Substitutions in a nanobody designed against a DUF2007 protein

The target was a DUF2007 domain-containing protein from Flavobacteriales.

Target sequence: MGLMKIFSGSEILAQALQAKIEAVGVNTIVKNNIQSAKLAGFGTADQAVEVFIQEIDFGKANPVIEEFRMSI

Starting nanobody, numbered sequentially along the chain: QVQLVETGGGLVQPGGSLKLSCAASGSISSFNTVGWYRQAPGKQRELVATMFSSGNTYSEDSVKGRFTISRDNAKNTVYLQMNSLKPEDTAVYYCNAFSSGFIPKSYWGQGTQVTVSS

Predicted complex (target, then binder):
Amino acid sequence: MGLMKIFSGSEILAQALQAKIEAVGVNTIVKNNIQSAKLAGFGTADQAVEVFIQEIDFGKANPVIEEFRMSI
Amino acid sequence: QVQLVETGGGLVQPGGSLKLSCAASGSISSFNTVGWYRQAPGKQRELVATMFSSGNTYSEDSVKGRFTISRDNAKNTVYLQMNSLKPEDTAVYYCNAFSSGFIPKSYWGQGTQVTVSS
Repeated sequence: MGLMKIFSGSEILAQALQAKIEAVGVNTIVKNNIQSAKLAGFGTADQAVEVFIQEIDFGKANPVIEEFRMSI
Repeated sequence: QVQLVETGGGLVQPGGSLKLSCAASGSISSFNTVGWYRQAPGKQRELVATMFSSGNTYSEDSVKGRFTISRDNAKNTVYLQMNSLKPEDTAVYYCNAFSSGFIPKSYWGQGTQVTVSS
């Protein structure tokens, strides 16, 4: 099973989502692309931070992601 | 706004088969996952099967070997082939699609009832 992206946004929102996902026992990987986005001339860096989980954990993560979306 | 509509539920005897369909109003190839959940009365909704954009699939242990998820991108439809049905498979089955990105969204259908009884 591989990794899947569940979010792309600001560092603050990515960290908030990471905390909620890890609270239900799911490991996360955060990729901070802010520097690369600036070098490539992308607009704001507030959408350059990505959060990933293992595909096998999606069932546990999905309701947490839905709740997170409703809170923002 | 994406709509998901499930069909194919019904009453079936133990050992029987059903094939559920989930028609999407948008392209299903654009989602990170499509899948099926179920909820029996008085129980929490549980994951049944998921298909990821990678092509990988996942099935809950209780349905492995009996249920198969598939999709037809040309018809924007996701399927769940359910074989060797048991009374404990009785539930409302929901189609689910997930899209990541700036505003990650999960979309749910209204559900279709599957009842397995003699």

All structures and all gains or losses in binding described here were computed, and none was checked by experiment.

The first variant made the substitutions N32R+F52I+F98W in the binder. N32 in CDR1 had only grazed target M4 and K5. F52 in CDR2 had rested against target M1, M4, E55 and F58, and F98 in CDR3 against target M4, I6, F58 and I65. The predicted effect was negative, so the starting design was retained. The variant could not be placed reliably on the target. Reshaping both phenylalanines may have spoiled their fit to a largely hydrophobic surface, but no single substitution could be blamed.

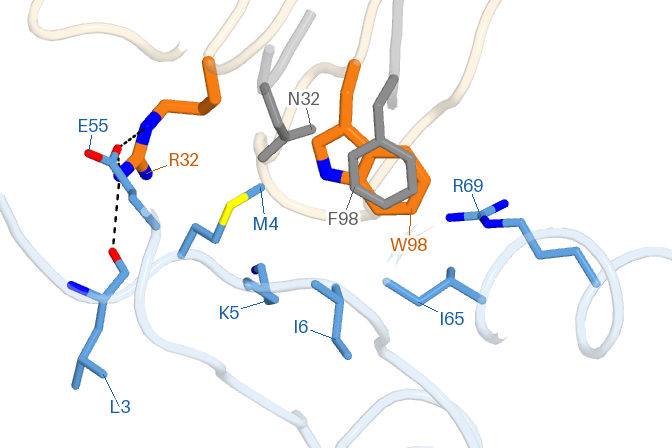
F98W and N32R, with old side chains in gray, new ones in orange, and target residues including M4, K5, I6 and I65 in blue. The close-ups each come from a single predicted structure, whose polar contacts are dashed; the text follows the consensus of the predictions, so the two can differ.

S106K changed a CDR3 serine that had formed a hydrogen bond with target N62. It was predicted to impair binding severely and was dropped. No dependable model of the complex emerged. A long, positively charged lysine was probably a poor replacement for a short polar group so close to the target helix.

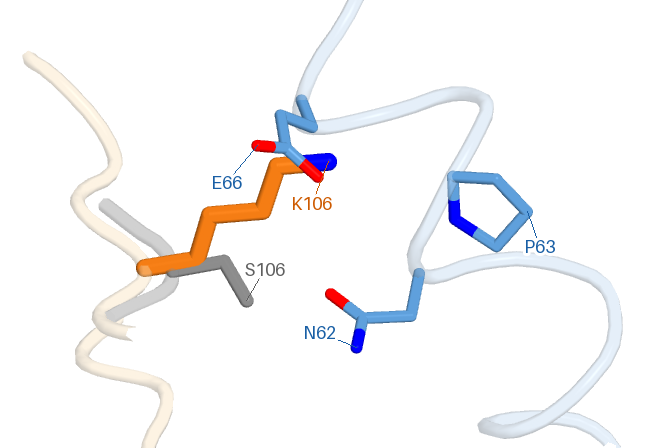
S106K laid onto the earlier design's pose, beside target N62, P63 and E66.

T33A shortened a CDR1 residue that had touched target M4 and F58. The predicted effect was strongly positive, and this variant became the best design so far. The alanine touched only target F58, while binder T50 gained contact with that same ring and binder N56 lost contact with target M1. Removing the branched threonine may have let the surrounding binder surface settle more closely around the target's phenylalanine.

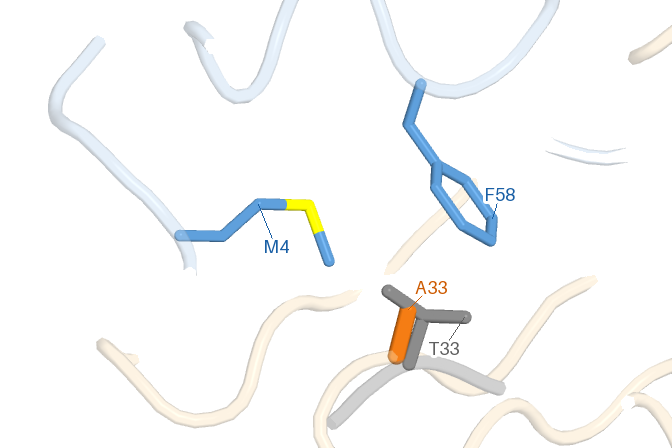
T33A with target M4 and F58.

With T33A in place, F102L altered a CDR3 residue that had contacted target Q47 and made a backbone-to-backbone hydrogen bond with target S8. Predicted binding was essentially unchanged, and the phenylalanine stayed. Leucine preserved both interactions, which suggested that neither required an aromatic ring.

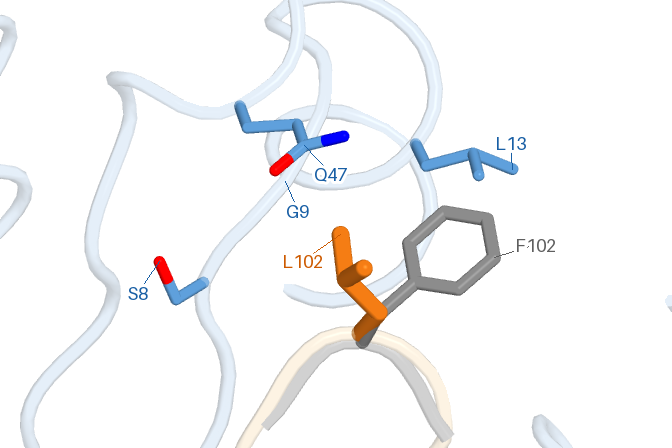
F102L with target S8, G9, L13 and Q47.

S106N returned to the binder serine that was hydrogen-bonded to target N62. This substitution was predicted to improve binding and joined T33A in the best design so far. Asparagine kept the bond, although binder N96 lost its own bond to target N62 and binder L47 lost contact with target G59. The contacts did not readily explain the gain. A compact, neutral amide may simply have suited this polar site better than serine or lysine did.

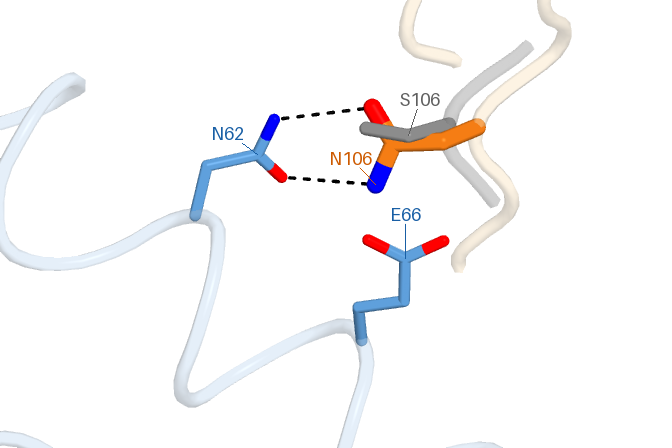
S106N with target N62 and E66.

T50V exchanged a hydroxyl for a methyl group on a CDR2 residue lying against target F58. The predicted effect was neutral, and the substitution was not kept. Valine made the same contact, probably because it has nearly the same shape as threonine and the hydroxyl had added little.

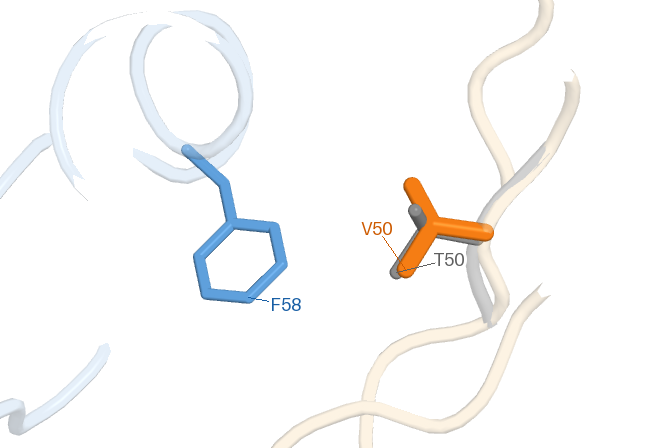
T50V beside target F58.

F52R put arginine in place of the binder ring that had covered target M1, M4, E55 and F58. The predicted effect was strongly negative, and F52 was retained. The modelling gave no trustworthy bound arrangement. Although arginine could in principle pair with target E55, the result suggested that hydrophobic contact with the target's methionines and phenylalanine mattered more.

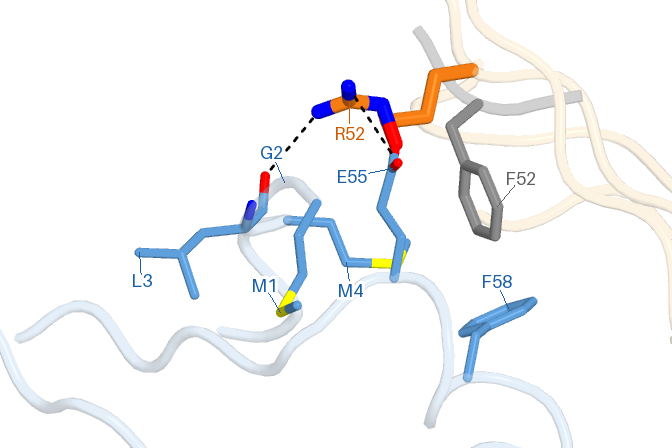
F52R among target residues including M1, M4, E55 and F58.

The next variant combined N32D+F52Y+F98R. In the best design so far, binder N32 formed a hydrogen bond to the backbone of target K5. Binder F52 met target M1, M4, E55 and F58, and binder F98 met target M4, I6, F58 and I65. Together the substitutions were predicted to impair binding greatly, and none was kept. The new contacts could not be assigned with confidence. Burying a charge at binder position 98 was a plausible cause, though it was not tested alone.

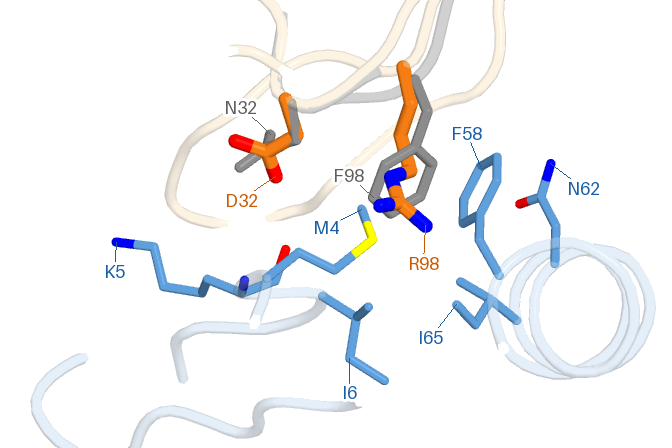
F98R and N32D laid onto the earlier design's pose, near target M4, K5, I6, F58 and I65.

F102Y added a hydroxyl to the binder ring, whose only steady partner at this stage was target Q47. There was no appreciable predicted effect, and the variant was set aside. Tyrosine still touched target Q47. Elsewhere, binder N106 gained contact with target E66, and binder G101 lost its backbone hydrogen bond with target S8. As with leucine, the position seemed to accept another bulky side chain.

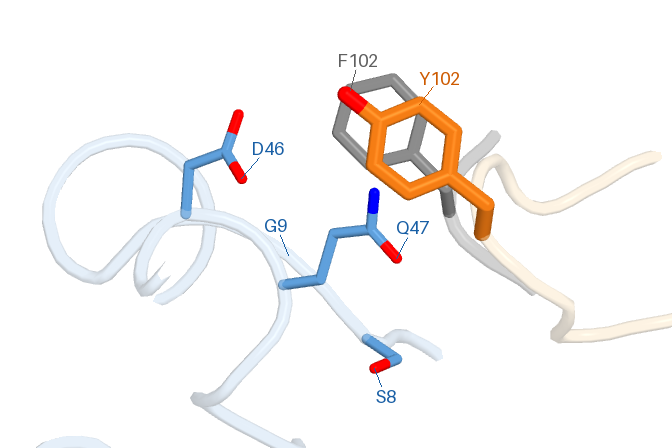
F102Y with target S8, G9, D46 and Q47.

N56V replaced a CDR2 asparagine that, in the current model, touched target M1 and formed a hydrogen bond with target E55. It was predicted to impair binding, so the asparagine stayed. Valine preserved the methionine contact but had no polar side-chain group to offer the glutamate. The missing hydrogen bond was the likely cost.

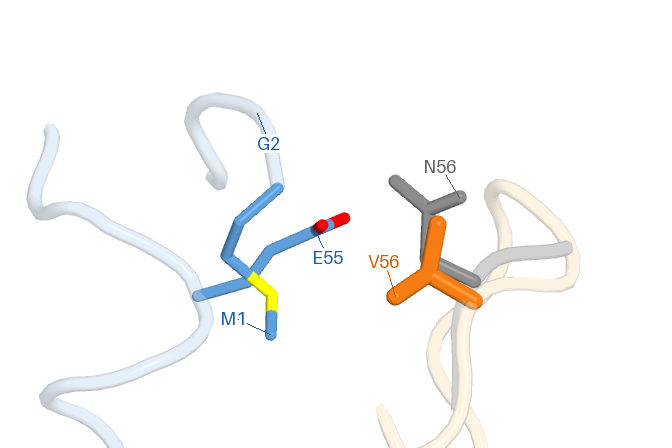
N56V with target M1, G2 and E55.

T57I+S100A+I103G spanned CDR2 and CDR3. Binder T57 had only brushed target M1, while binder S100 had lain against target K5 and I6, and binder I103 against target R69. The predicted effect was positive, and all three substitutions entered the best design so far, alongside T33A and S106N. In the binder, I57 remained marginal, A100 kept the serine's contacts, G103 scarcely reached target R69, and F102 gained contact with target S8. Alanine may have suited the nonpolar target I6, or glycine may have relaxed the loop, but their contributions could not be separated.

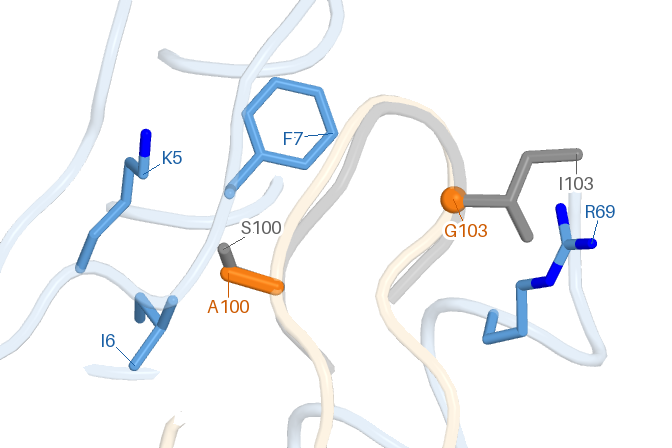
S100A and I103G with target K5, I6, F7 and R69.

K105Y changed a CDR3 lysine that had touched target R69 in the starting design but by now had no consistent partner. Predicted binding stayed about level, and the lysine was retained. Tyrosine made only glancing contact with target R69, probably too little to matter.

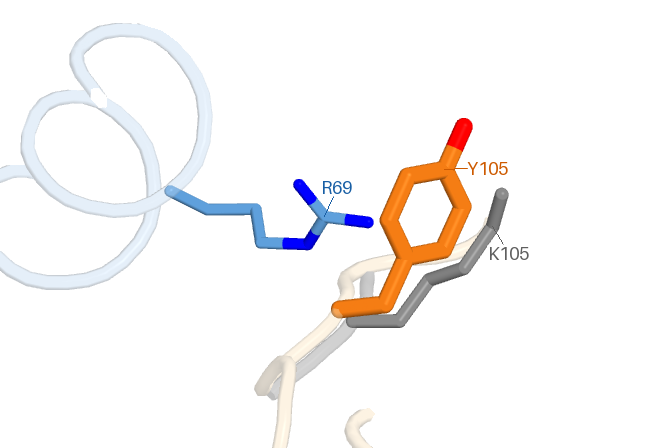
K105Y near target R69.

Another variant carried F52L+P104S+N106Y. Binder F52 had contacted target M1, M4, E55 and F58, and binder P104 had sat against target F7 and I65. Binder N106 had bonded to target N62 and touched target E66. A large negative effect was predicted, and the set was discarded.

Leucine no longer reached target M1. Serine traded the proline's nonpolar contacts for hydrogen bonds, one to the backbone of target I6 and one from its own backbone to target R69. Tyrosine kept the asparagine's partners and added target I65. Binder A100 and G103 gained backbone bonds with target S8, but binder A33 and F98 both lost target F58, and F98 also lost target M4. The new polar contacts apparently could not compensate for a loosened hydrophobic centre, whichever substitution caused it.

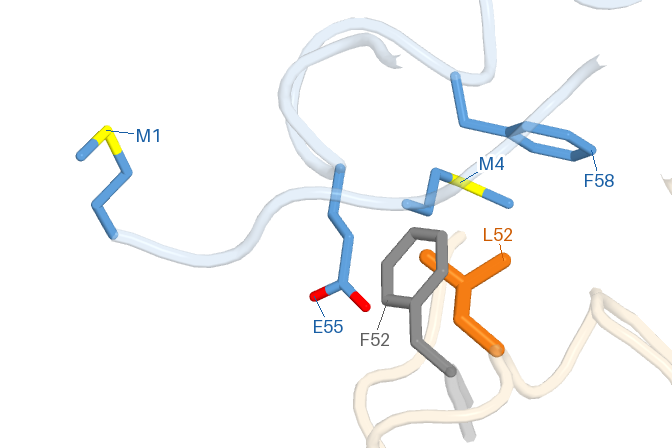
F52L with target M1, M4, E55 and F58.

G101D introduced an acidic side chain at a CDR3 glycine whose backbone had bonded to that of target S8. The predicted effect was neutral, and the glycine stayed. Aspartate formed a salt bridge with target K5, and the backbone bond passed to binder A100. Binder W108 gained packing against target E66, while binder F102 lost contact with target S8. The salt bridge may have only repaid the cost of drawing the charges out of water and adjusting the loop.

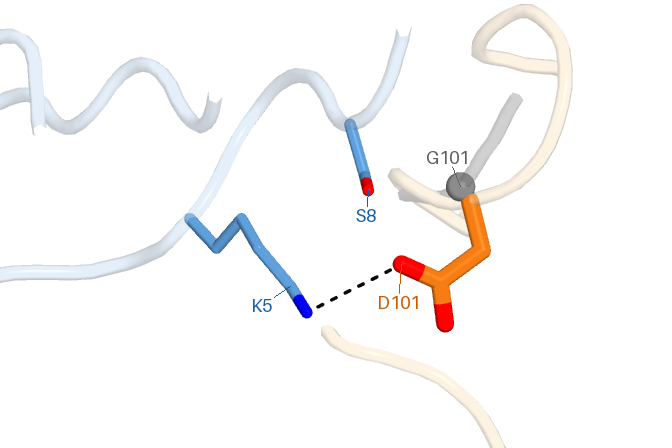
G101D with target K5 and S8.

Y58H replaced a CDR2 tyrosine that at this point leaned on target M1. It was predicted to leave binding much as it was and was not adopted. Histidine touched target I56 instead, and binder F102 lost contact with target S8. One modest contact seemed to have replaced another of similar value.

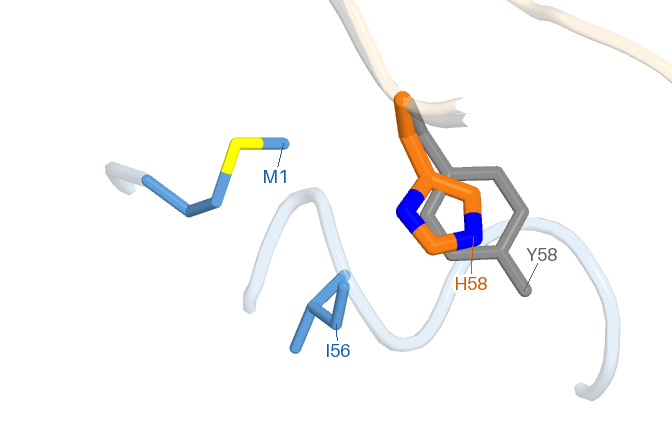
Y58H with target M1 and I56.

G103A added a methyl group to the binder glycine that lay just within reach of target R69. Little change in binding was predicted, so the glycine remained. Alanine made similarly faint contact, and binder F102 again lost target S8. There appeared to be room for a small side chain here, but little for it to engage.

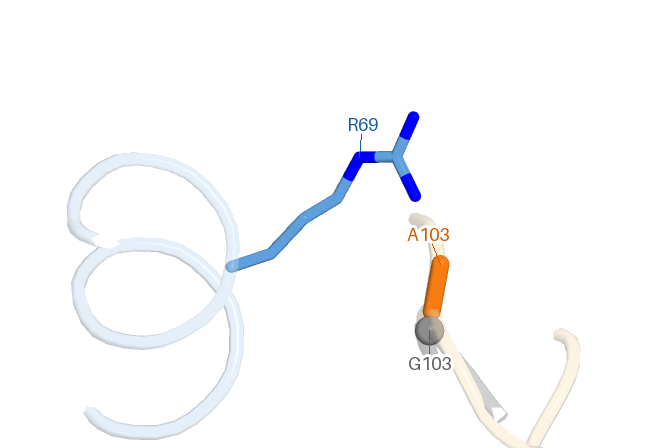
G103A near target R69.

G101N placed a neutral amide at the binder glycine that shared a backbone hydrogen bond with target S8. The predicted effect was negligible, and the best design so far stood. Asparagine only skimmed target K5 and S8. Binder A100 took over the backbone bond, and binder F102 lost contact with target S8. As with aspartate, the loop seemed able to compensate by bonding through a neighbouring residue.

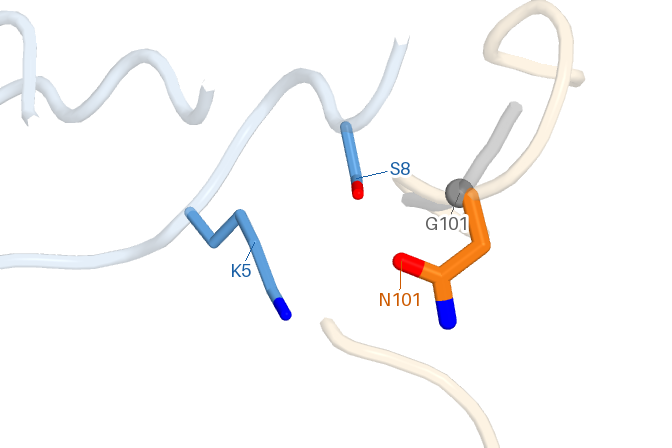
G101N with target K5 and S8.

In F52Y+Y58F+G103S, one binder ring gained a hydroxyl, another lost one, and a glycine became serine. Binder F52 had contacted target M1, M4, E55 and F58, binder Y58 had touched target M1, and binder G103 had grazed target R69. The combination was predicted to impair binding sharply and was rejected.

The new tyrosine formed a hydrogen bond to the backbone of target E55 but lost target M1. Binder positions 58 and 103 had no lasting contacts, and binder T50 separated from target F58. Accommodating the hydroxyl may have shifted CDR2 on the hydrophobic patch, although the other substitutions could also have contributed.

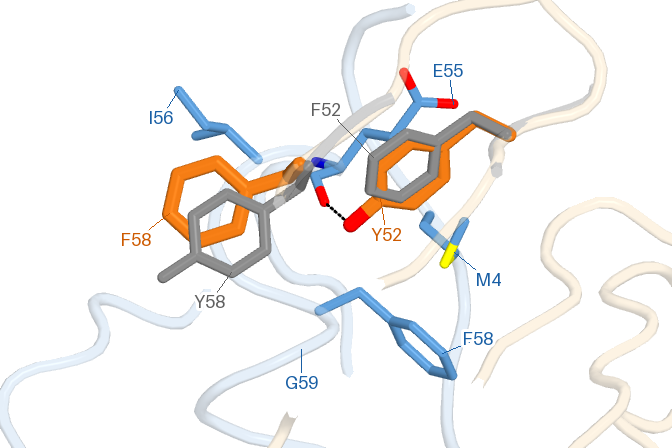
F52Y and Y58F, with the old binder laid onto the new pose, near target M4, E55, I56, F58 and G59.

F98S removed the CDR3 ring that had nestled among target M4, I6, F58 and I65. The predicted effect was strongly negative, and F98 was retained. Serine reached only target F58. Binder N32 gained a hydrogen bond to the backbone of target K5, and binder N96 gained one to target N62. Binder W108 added packing against target E66, while binder F102 lost target S8. The small polar side chain probably left a hydrophobic gap that these gains could not offset.

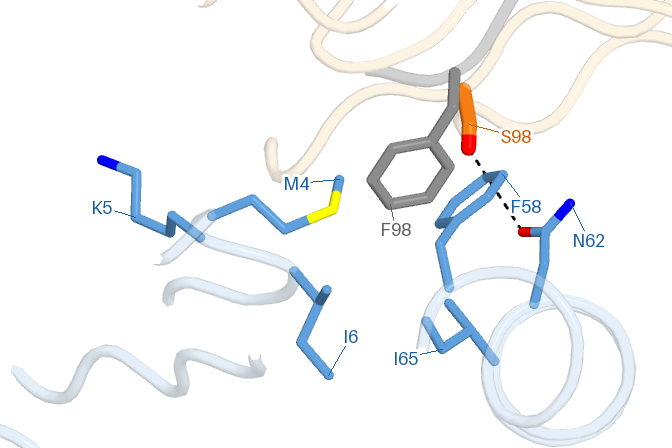
F98S with target M4, K5, I6, F58, N62 and I65.

The best design overall carried T33A+T57I+S100A+I103G+S106N. It was predicted to bind far better than the starting nanobody, and its interface was modelled with confidence.

Final sequence: QVQLVETGGGLVQPGGSLKLSCAASGSISSFNAVGWYRQAPGKQRELVATMFSSGNIYSEDSVKGRFTISRDNAKNTVYLQMNSLKPEDTAVYYCNAFSAGFGPKNYWGQGTQVTVSS

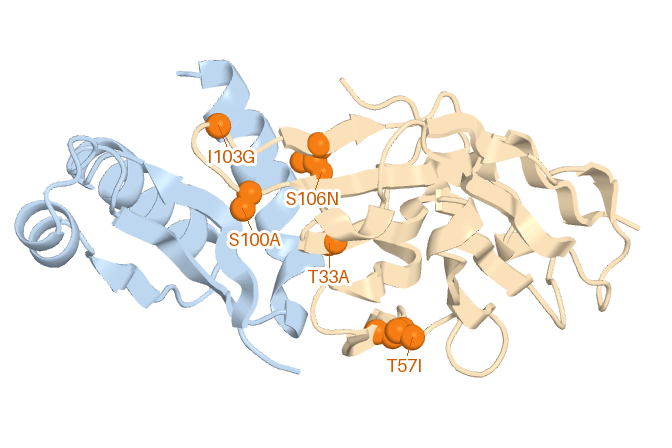
The whole final complex, with the target in pale blue, the binder in pale orange, and side chains that differ from the start as orange spheres.

The predictions favored a binder that covered the target's hydrophobic patch of M1, M4, I6, F58 and I65 with phenylalanines at binder positions 52 and 98. Beside them, a small alanine at position 33 was strongly preferred to threonine. Around this centre they favored neutral hydrogen-bonding side chains, particularly asparagine at binder position 56 for target E55 and at binder position 106 for target N62. The final model also linked binder S54 to target E55, binder Y37 to target N62, and binder R45 and W108 to target E66, though these positions were never varied.

Along the target strand, the favored CDR3 kept a backbone hydrogen bond to target S8 and held binder P104 against target F7 and I65. Binder A100 and G103 were favored as a group with I57. The single substitutions tried at binder positions 50, 58, 101, 102, 103 and 105 made little predicted difference.

The changes to avoid in the binder, according to the predictions, were arginine at position 52, lysine at 106, loss of the polar group at 56, and a small polar residue at 98. Every variant that replaced either central phenylalanine was predicted to bind less well, even when it gained hydrogen bonds.